# Designing an antibody Fv against PilZ

The target is the pilus assembly protein PilZ.

Target sequence: MTGDSMRDTSEKRDFIRMHVDTVIELFEDGSDQRMEGRCVDLSATGMAVEMERELAEGQRVHTSLPSNNPDFPPFETVSSVLRSEPIEGGRWRVGLRIEEVKR

Starting Fv, with its heavy chain (HC) and light chain (LC) each numbered sequentially: VH: EVKLHQSGAELVNPGASVKISCKAPGYIYNNNYVEWVKQRPGHGLEWIGEINIGDGSTNYNEKFKDKATFTADTSSNTAYMQLSSLTSDDSAVYYCAKIWSLYWGQGTTVTVSS VL: DIELTQSPSSMYASLGERVTITCKASQDVGFMLNWFQQKPGKSPKTLIYHIKYLADGVPSRFSGSGSGQDYSLIISSLEFEDMGIYYCLQMMEYPLTFGGGTKLELK

Backbone model:
Amino acid sequence: MTGDSMRDTSEKRDFIRMHVDTVIELFEDGSDQRMEGRCVDLSATGMAVEMERELAEGQRVHTSLPSNNPDFPPFETVSSVLRSEPIEGGRWRVGLRIEEVKR
Amino acid sequence: EVKLHQSGAELVNPGASVKISCKAPGYIYNNNYVEWVKQRPGHGLEWIGEINIGDGSTNYNEKFKDKATFTADTSSNTAYMQLSSLTSDDSAVYYCAKIWSLYWGQGTTVTVSS
Amino acid sequence: DIELTQSPSSMYASLGERVTITCKASQDVGFMLNWFQQKPGKSPKTLIYHIKYLADGVPSRFSGSGSGQDYSLIISSLEFEDMGIYYCLQMMEYPLTFGGGTKLELK
């Protein structure tokens, strides 16, 4: 079935989504200031990160999810900020779109 | 080194059920997902579904939704797959895997007798 | 469901030969494309993850490339131990799907 509204059909892919709970390191493109958060969702196309501040929509960020195995490298990306939403405790839920996997 | 260990081979009658275990310690990104995969001789590999050992959540391939049931024991890092109403089409090698951690179990052969 | 079409389904090759195996996806799978090797009577072994990165312990003669819907596994110089069946796997969307396999036999 492909004959519904043209806008709705293209957004119905069932992308893989994993609930995780791990430290993630981020820095904005062009900055050496590192930020830390918790990655709470990881998918084929994006991440959700809980952290102490919002990031501007469209901002490019570099991310690193460390591995507990020293023989396995961290998962590193270049991502862009889709949205920042306030959550409890003055924290933010930041949605990221993965633009490039560096490792 | 992380390694997945599966329960041993099963020879079962048609219509019966079988339960396969997979000991699968947590690993990369605190990822608790265990994948289940079916391999029949000469038929390649089919993804049955997955379970998060940490919270028990599941995703099933629709093809297997009425055949397989996943459970887990978080304290022992063990995932389970029960196959019900067995037929000859269910005779296969079944793997558990932590695909994001790049590890596979050794496989469990299920043979459904006639 | 995303269909992965591997080519060839089987082949013979000589020691030292360059071998190329392809995997074509019915839809964009981005970087979520892995390659596995399975030897007779053994469980699958991951060779390459995220298109081109070698899993731990995999010899450097293996490489991967591709994007979007078209992916390749290359063995630069075939060794005796490389015989077996090679599979691609997409992890972009549910359900996870595998290619049909490529059986590589020594000539």

All structures here, and all gains and losses in binding, are computational estimates rather than measurements.

## CDR-L1 and the CDR-L2 region

Assume LC G30L is introduced. Is binding predicted to drop?

Prediction: Yes, sharply. This CDR-L1 glycine has no consistent target contact, and the candidate cannot be placed reliably on PilZ. The contacts do not explain the loss, though leucine may crowd or reshape the loop.

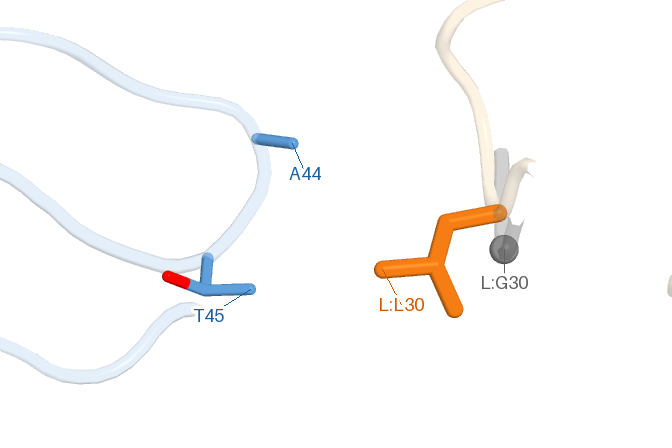
LC G30L near target A44 and T45, with the old residue gray, the new one orange and the target blue. Each close-up shows one of several predicted models, with close polar atoms joined by dashes; the discussion ignores those that don't recur across predictions.

With LC Y53V, is the binder expected to become less sticky toward PilZ?

Prediction: Yes, much less sticky. In CDR-L2, Y53 rests against target K102 and R103 and hydrogen-bonds to the K102 backbone. With valine, no clear binding arrangement emerges, plausibly because it lacks tyrosine's reach and hydroxyl.

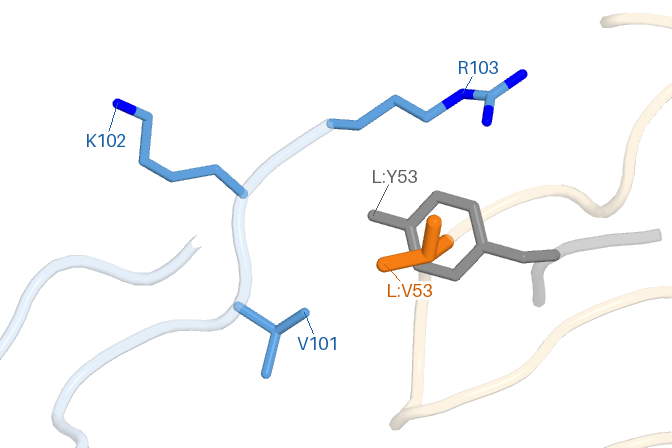
LC Y53V beside target V101, K102 and R103.

Does LC Y49T make modelled binding less effective?

Prediction: Yes, less effective. This framework tyrosine only grazes target P73, and threonine grazes target F72 instead. Such faint contacts leave the decline unexplained.

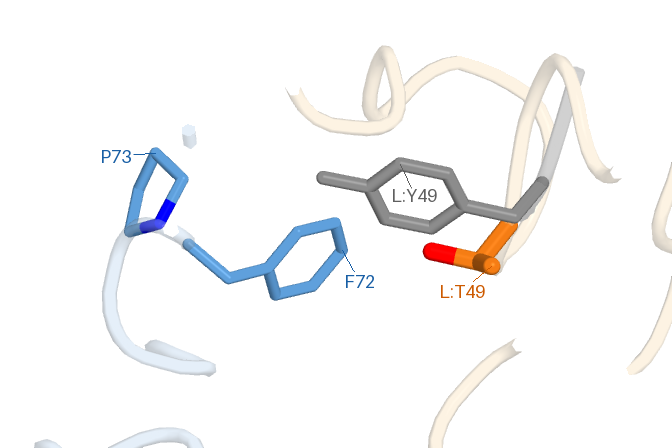
LC Y49T beside target F72 and P73.

## CDR-L3

Suppose the candidate carries LC Y94A. Does predicted binding fall?

Prediction: Yes, steeply. LC Y94 lies against target D14, F15 and I16, shares a backbone hydrogen bond with D14 and also bonds to the R17 backbone. Alanine removes the ring that probably supports this arrangement, and the candidate's placement is uncertain.

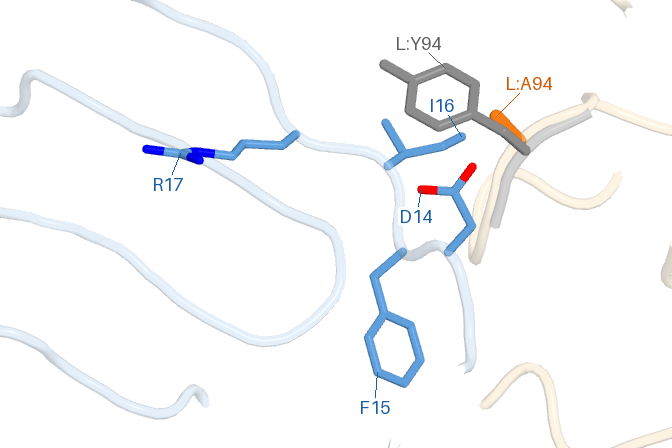
LC Y94A overlaid on the baseline pose, with target D14 through R17.

Is the LC Y94R candidate computed to be less sticky?

Prediction: Yes, far less sticky. No dependable complex emerges. Arginine is long and can donate hydrogen bonds, but its flexible, charged side chain seems a poor replacement for a flat ring against target F15 and I16.

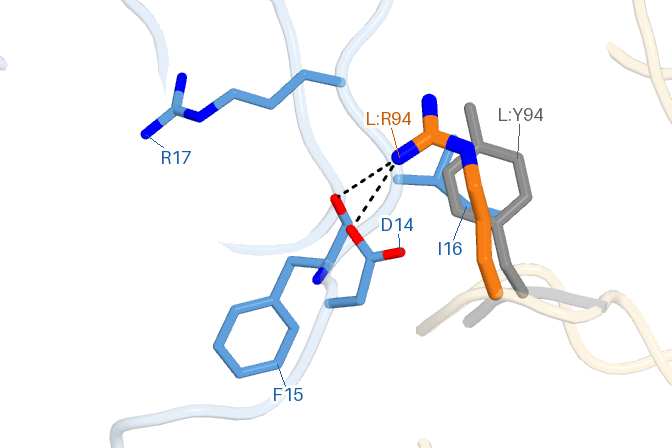
LC Y94R beside target D14 through R17.

Is LC Y94S expected to render the binder less effective?

Prediction: Yes, much less effective. Serine offers a hydroxyl without the ring, and the binding geometry is again unresolved. Together, these substitutions suggest that tyrosine's aromatic surface matters here.

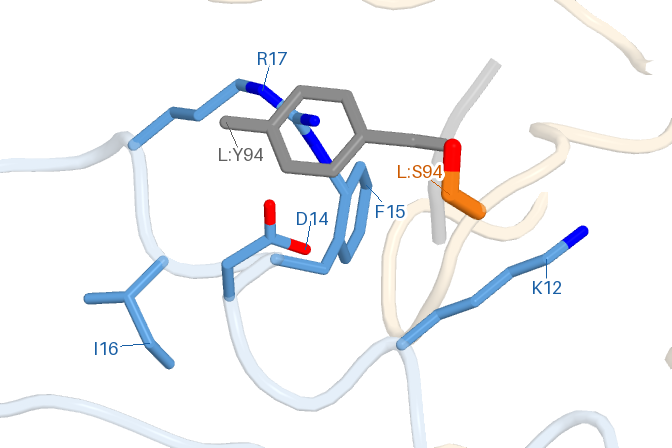
LC Y94S beside target K12 and D14 through R17.

## Across the loops

Assume LC F31H/Y49T/Y53I is introduced. Is binding predicted to weaken?

Prediction: Yes, it weakens. In the baseline, LC F31 of CDR-L1 covers target A44, I98 and V101, a nonpolar patch that may suit histidine less well. The candidate also gives up the tyrosines near target P73 and K102. Its contacts are uncertain, and the loss cannot be assigned to one substitution.

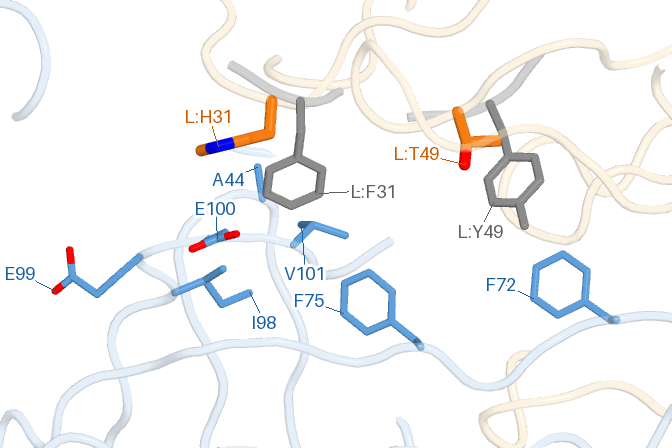
LC F31H/Y49T with target residues including A44, F72, F75, I98 and V101.

With HC N31Y and LC Y94N/L96I, does the modelled binder become less sticky?

Prediction: Yes, less sticky. In the baseline, HC N31 of CDR-H1 touches target M18, while LC Y94 and L96 of CDR-L3 both meet target I16. The candidate has no trustworthy placement. Losing the tyrosine is a plausible cause, but that effect is not isolated.

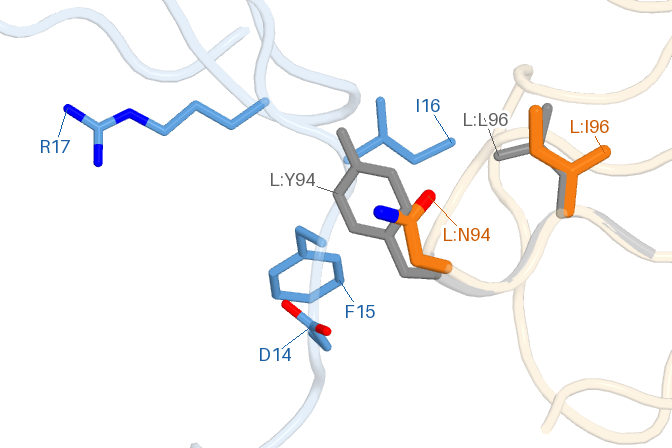
LC Y94N/L96I overlaid on the baseline pose, with target D14 through R17.

Does HC N30T/L102F with LC M92T make predicted binding less effective?

Prediction: No, far more effective, and this candidate becomes the baseline. In CDR-H1, N30 only hydrogen-bonds to the target D21 backbone. HC T30 bonds backbone to backbone with D21, sits against target D21 and T22, and adds hydrogen bonds to target N69 and D71, polar partners suited to threonine.

In CDR-H3, F102 meets target P73 where leucine meets F72. In CDR-L3, T92 keeps methionine's contact with target F15 and its backbone bond to I16, and adds A44. The Fv also shifts, bringing HC Y27 against target P70 and D71, and HC Y29 against D71. No single substitution can take the credit.

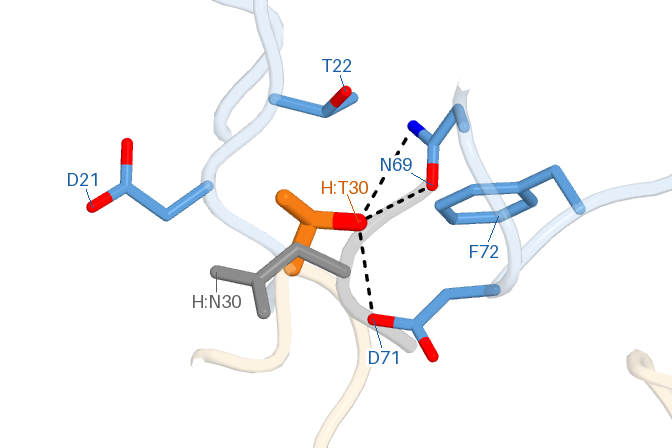
HC N30T among target D21, T22, N69, D71 and F72.

## The CDR-L2 region and CDR-H1

Suppose LC Y49K is added to this baseline. Is binding expected to drop?

Prediction: Yes, sharply. LC Y49 now presses against target P73, whereas lysine finds no lasting partner. Elsewhere, HC Y27 loses target P70 and D71, and HC T30 loses its backbone bond to D21. Aromatic rings fit well against proline, which may be why neither lysine nor threonine matches tyrosine.

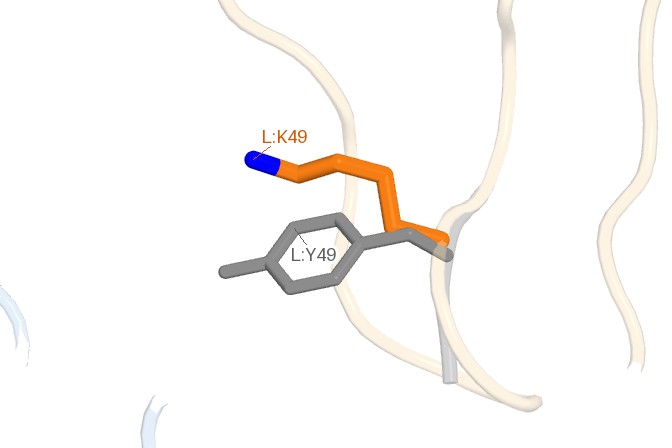
LC Y49K, with the baseline binder overlaid on the new pose and no target residue close enough to draw.

With HC N31S, is the binder predicted to be less sticky?

Prediction: Yes, less sticky. HC N31 now contacts target V20, D71 and F72, and its backbone bonds to D71. Serine merely brushes target M18 and V20, and nearby HC Y27 and Y29 lose contacts with D71. Serine may be too short to support this part of the loop.

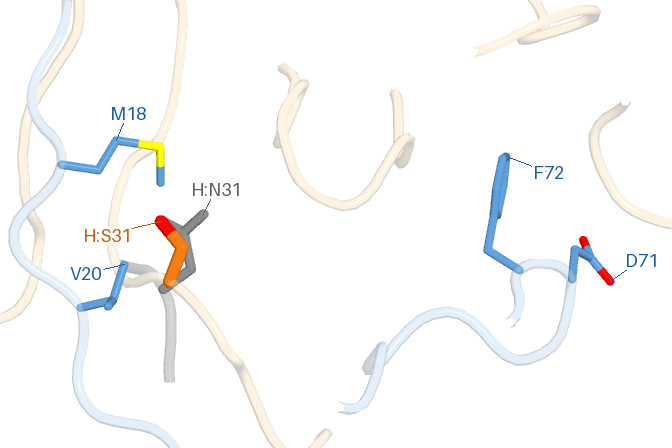
HC N31S near target M18, V20, D71 and F72.

Does LC K52F render computed binding less effective?

Prediction: No, more effective, and the substitution joins the baseline. This CDR-L2 lysine has no regular partner, but phenylalanine lies against target V101, K102 and R103. Its ring probably suits valine and the hydrocarbon stems of the basic residues, and removing a positive charge near them may also help. Neighbouring LC Y53 gives up its contact with target R103.

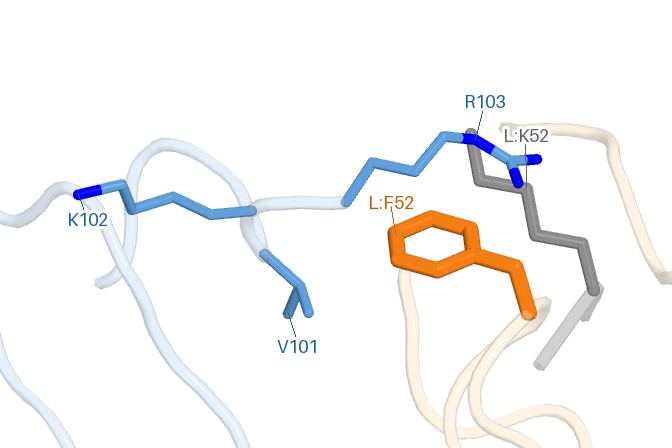
LC K52F beside target V101, K102 and R103.

Assume LC Y53L is introduced. Does predicted binding decline?

Prediction: Yes, greatly. LC Y53 now contacts target F75 and V101 and hydrogen-bonds to the backbones of E76 and K102. Leucine only skims F75 and K102, and the Fv moves. As with valine, hydrophobicity alone appears unable to replace the ring and hydroxyl.

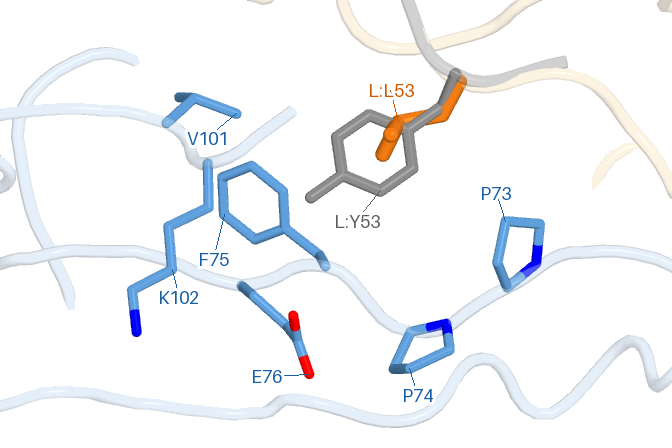
LC Y53L near target P73 through E76, V101 and K102.

Is the HC N31I candidate expected to be less sticky?

Prediction: Yes, less sticky. In this baseline, asparagine scarcely reaches target M18 and D71. Isoleucine settles against target M18 and V20, but hydrogen bonds from HC Y29 to target D71 and from HC Y33 to target H19 disappear. Since serine also disturbs its neighbours, asparagine may help keep the loop in position.

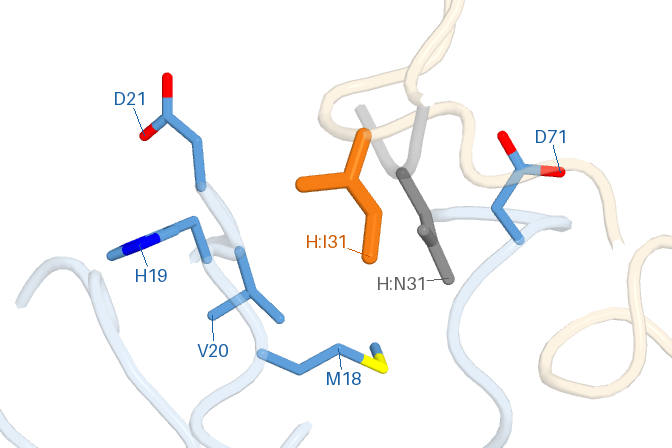
HC N31I near target M18 through D21 and D71.

Does HC Y29R make the modelled binder less effective?

Prediction: No, more effective, and the substitution is carried forward. The backbone of this CDR-H1 tyrosine bonds to target D71, whereas arginine holds no consistent contact, so local contacts do not explain the gain. The Fv repositions: HC W100 trades target L42 and F72 for I16, and HC S101 trades target D71 for N68 and N69. The benefit may come from this new fit of CDR-H3.

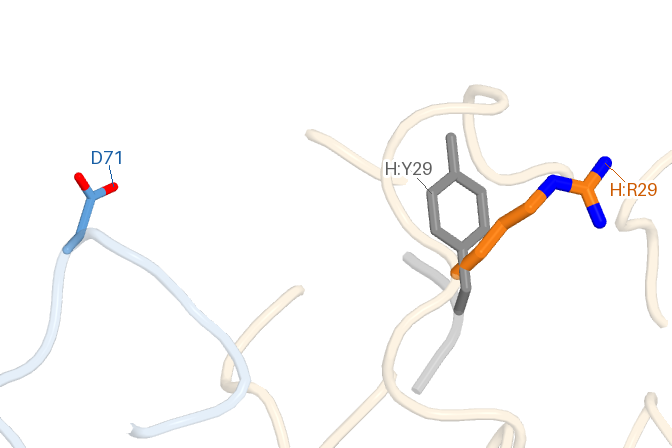
HC Y29R with target D71.

Suppose LC F52V is introduced. Is binding predicted to drop?

Prediction: Yes, by a wide margin. Phenylalanine spans target V101 and R103, while valine reaches only R103. Valine is also uncharged, so the advantage of phenylalanine over lysine probably depends on the broad ring and not just on charge removal.

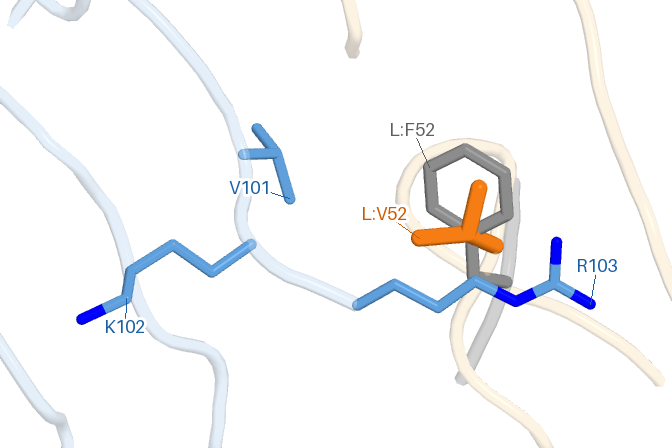
LC F52V beside target V101, K102 and R103.

## The whole interface

The best design carries HC Y29R/N30T/L102F and LC K52F/M92T. It is predicted to bind far better than the starting Fv, and its interface is modelled with confidence.

Final sequence: VH: EVKLHQSGAELVNPGASVKISCKAPGYIRTNNYVEWVKQRPGHGLEWIGEINIGDGSTNYNEKFKDKATFTADTSSNTAYMQLSSLTSDDSAVYYCAKIWSFYWGQGTTVTVSS VL: DIELTQSPSSMYASLGERVTITCKASQDVGFMLNWFQQKPGKSPKTLIYHIFYLADGVPSRFSGSGSGQDYSLIISSLEFEDMGIYYCLQMTEYPLTFGGGTKLELK

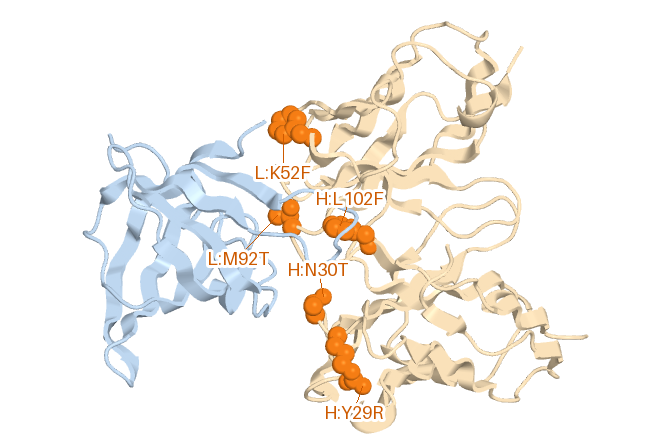
The final complex, with PilZ pale blue, the Fv pale orange and side chains that differ from the start as orange spheres.

Against PilZ, the predictions favor an aromatic LC surface: Y49 against target F72, P73 and F75, F52 across target V101 and R103, and Y53 both packing and bonding to the target backbone. They also favor keeping LC G30, LC Y94 and HC N31, although in the final model Y94 touches only target I16 and the other two are not among the main contacts.

LC F31 covers the target's nonpolar patch around A44 and I98, HC Y33 and W100 meet target M18, and LC E93 forms a salt bridge with target R13, but none of these is tested alone. HC T30, HC F102 and LC T92 are favored as a set, with only the latter two among the final contacts, and HC R29 seems to help indirectly.

The predictions disfavor leucine at LC 30, serine or isoleucine at HC 31, and exchanging the rings at LC 49, 52, 53 and 94 for the smaller or charged side chains tried here.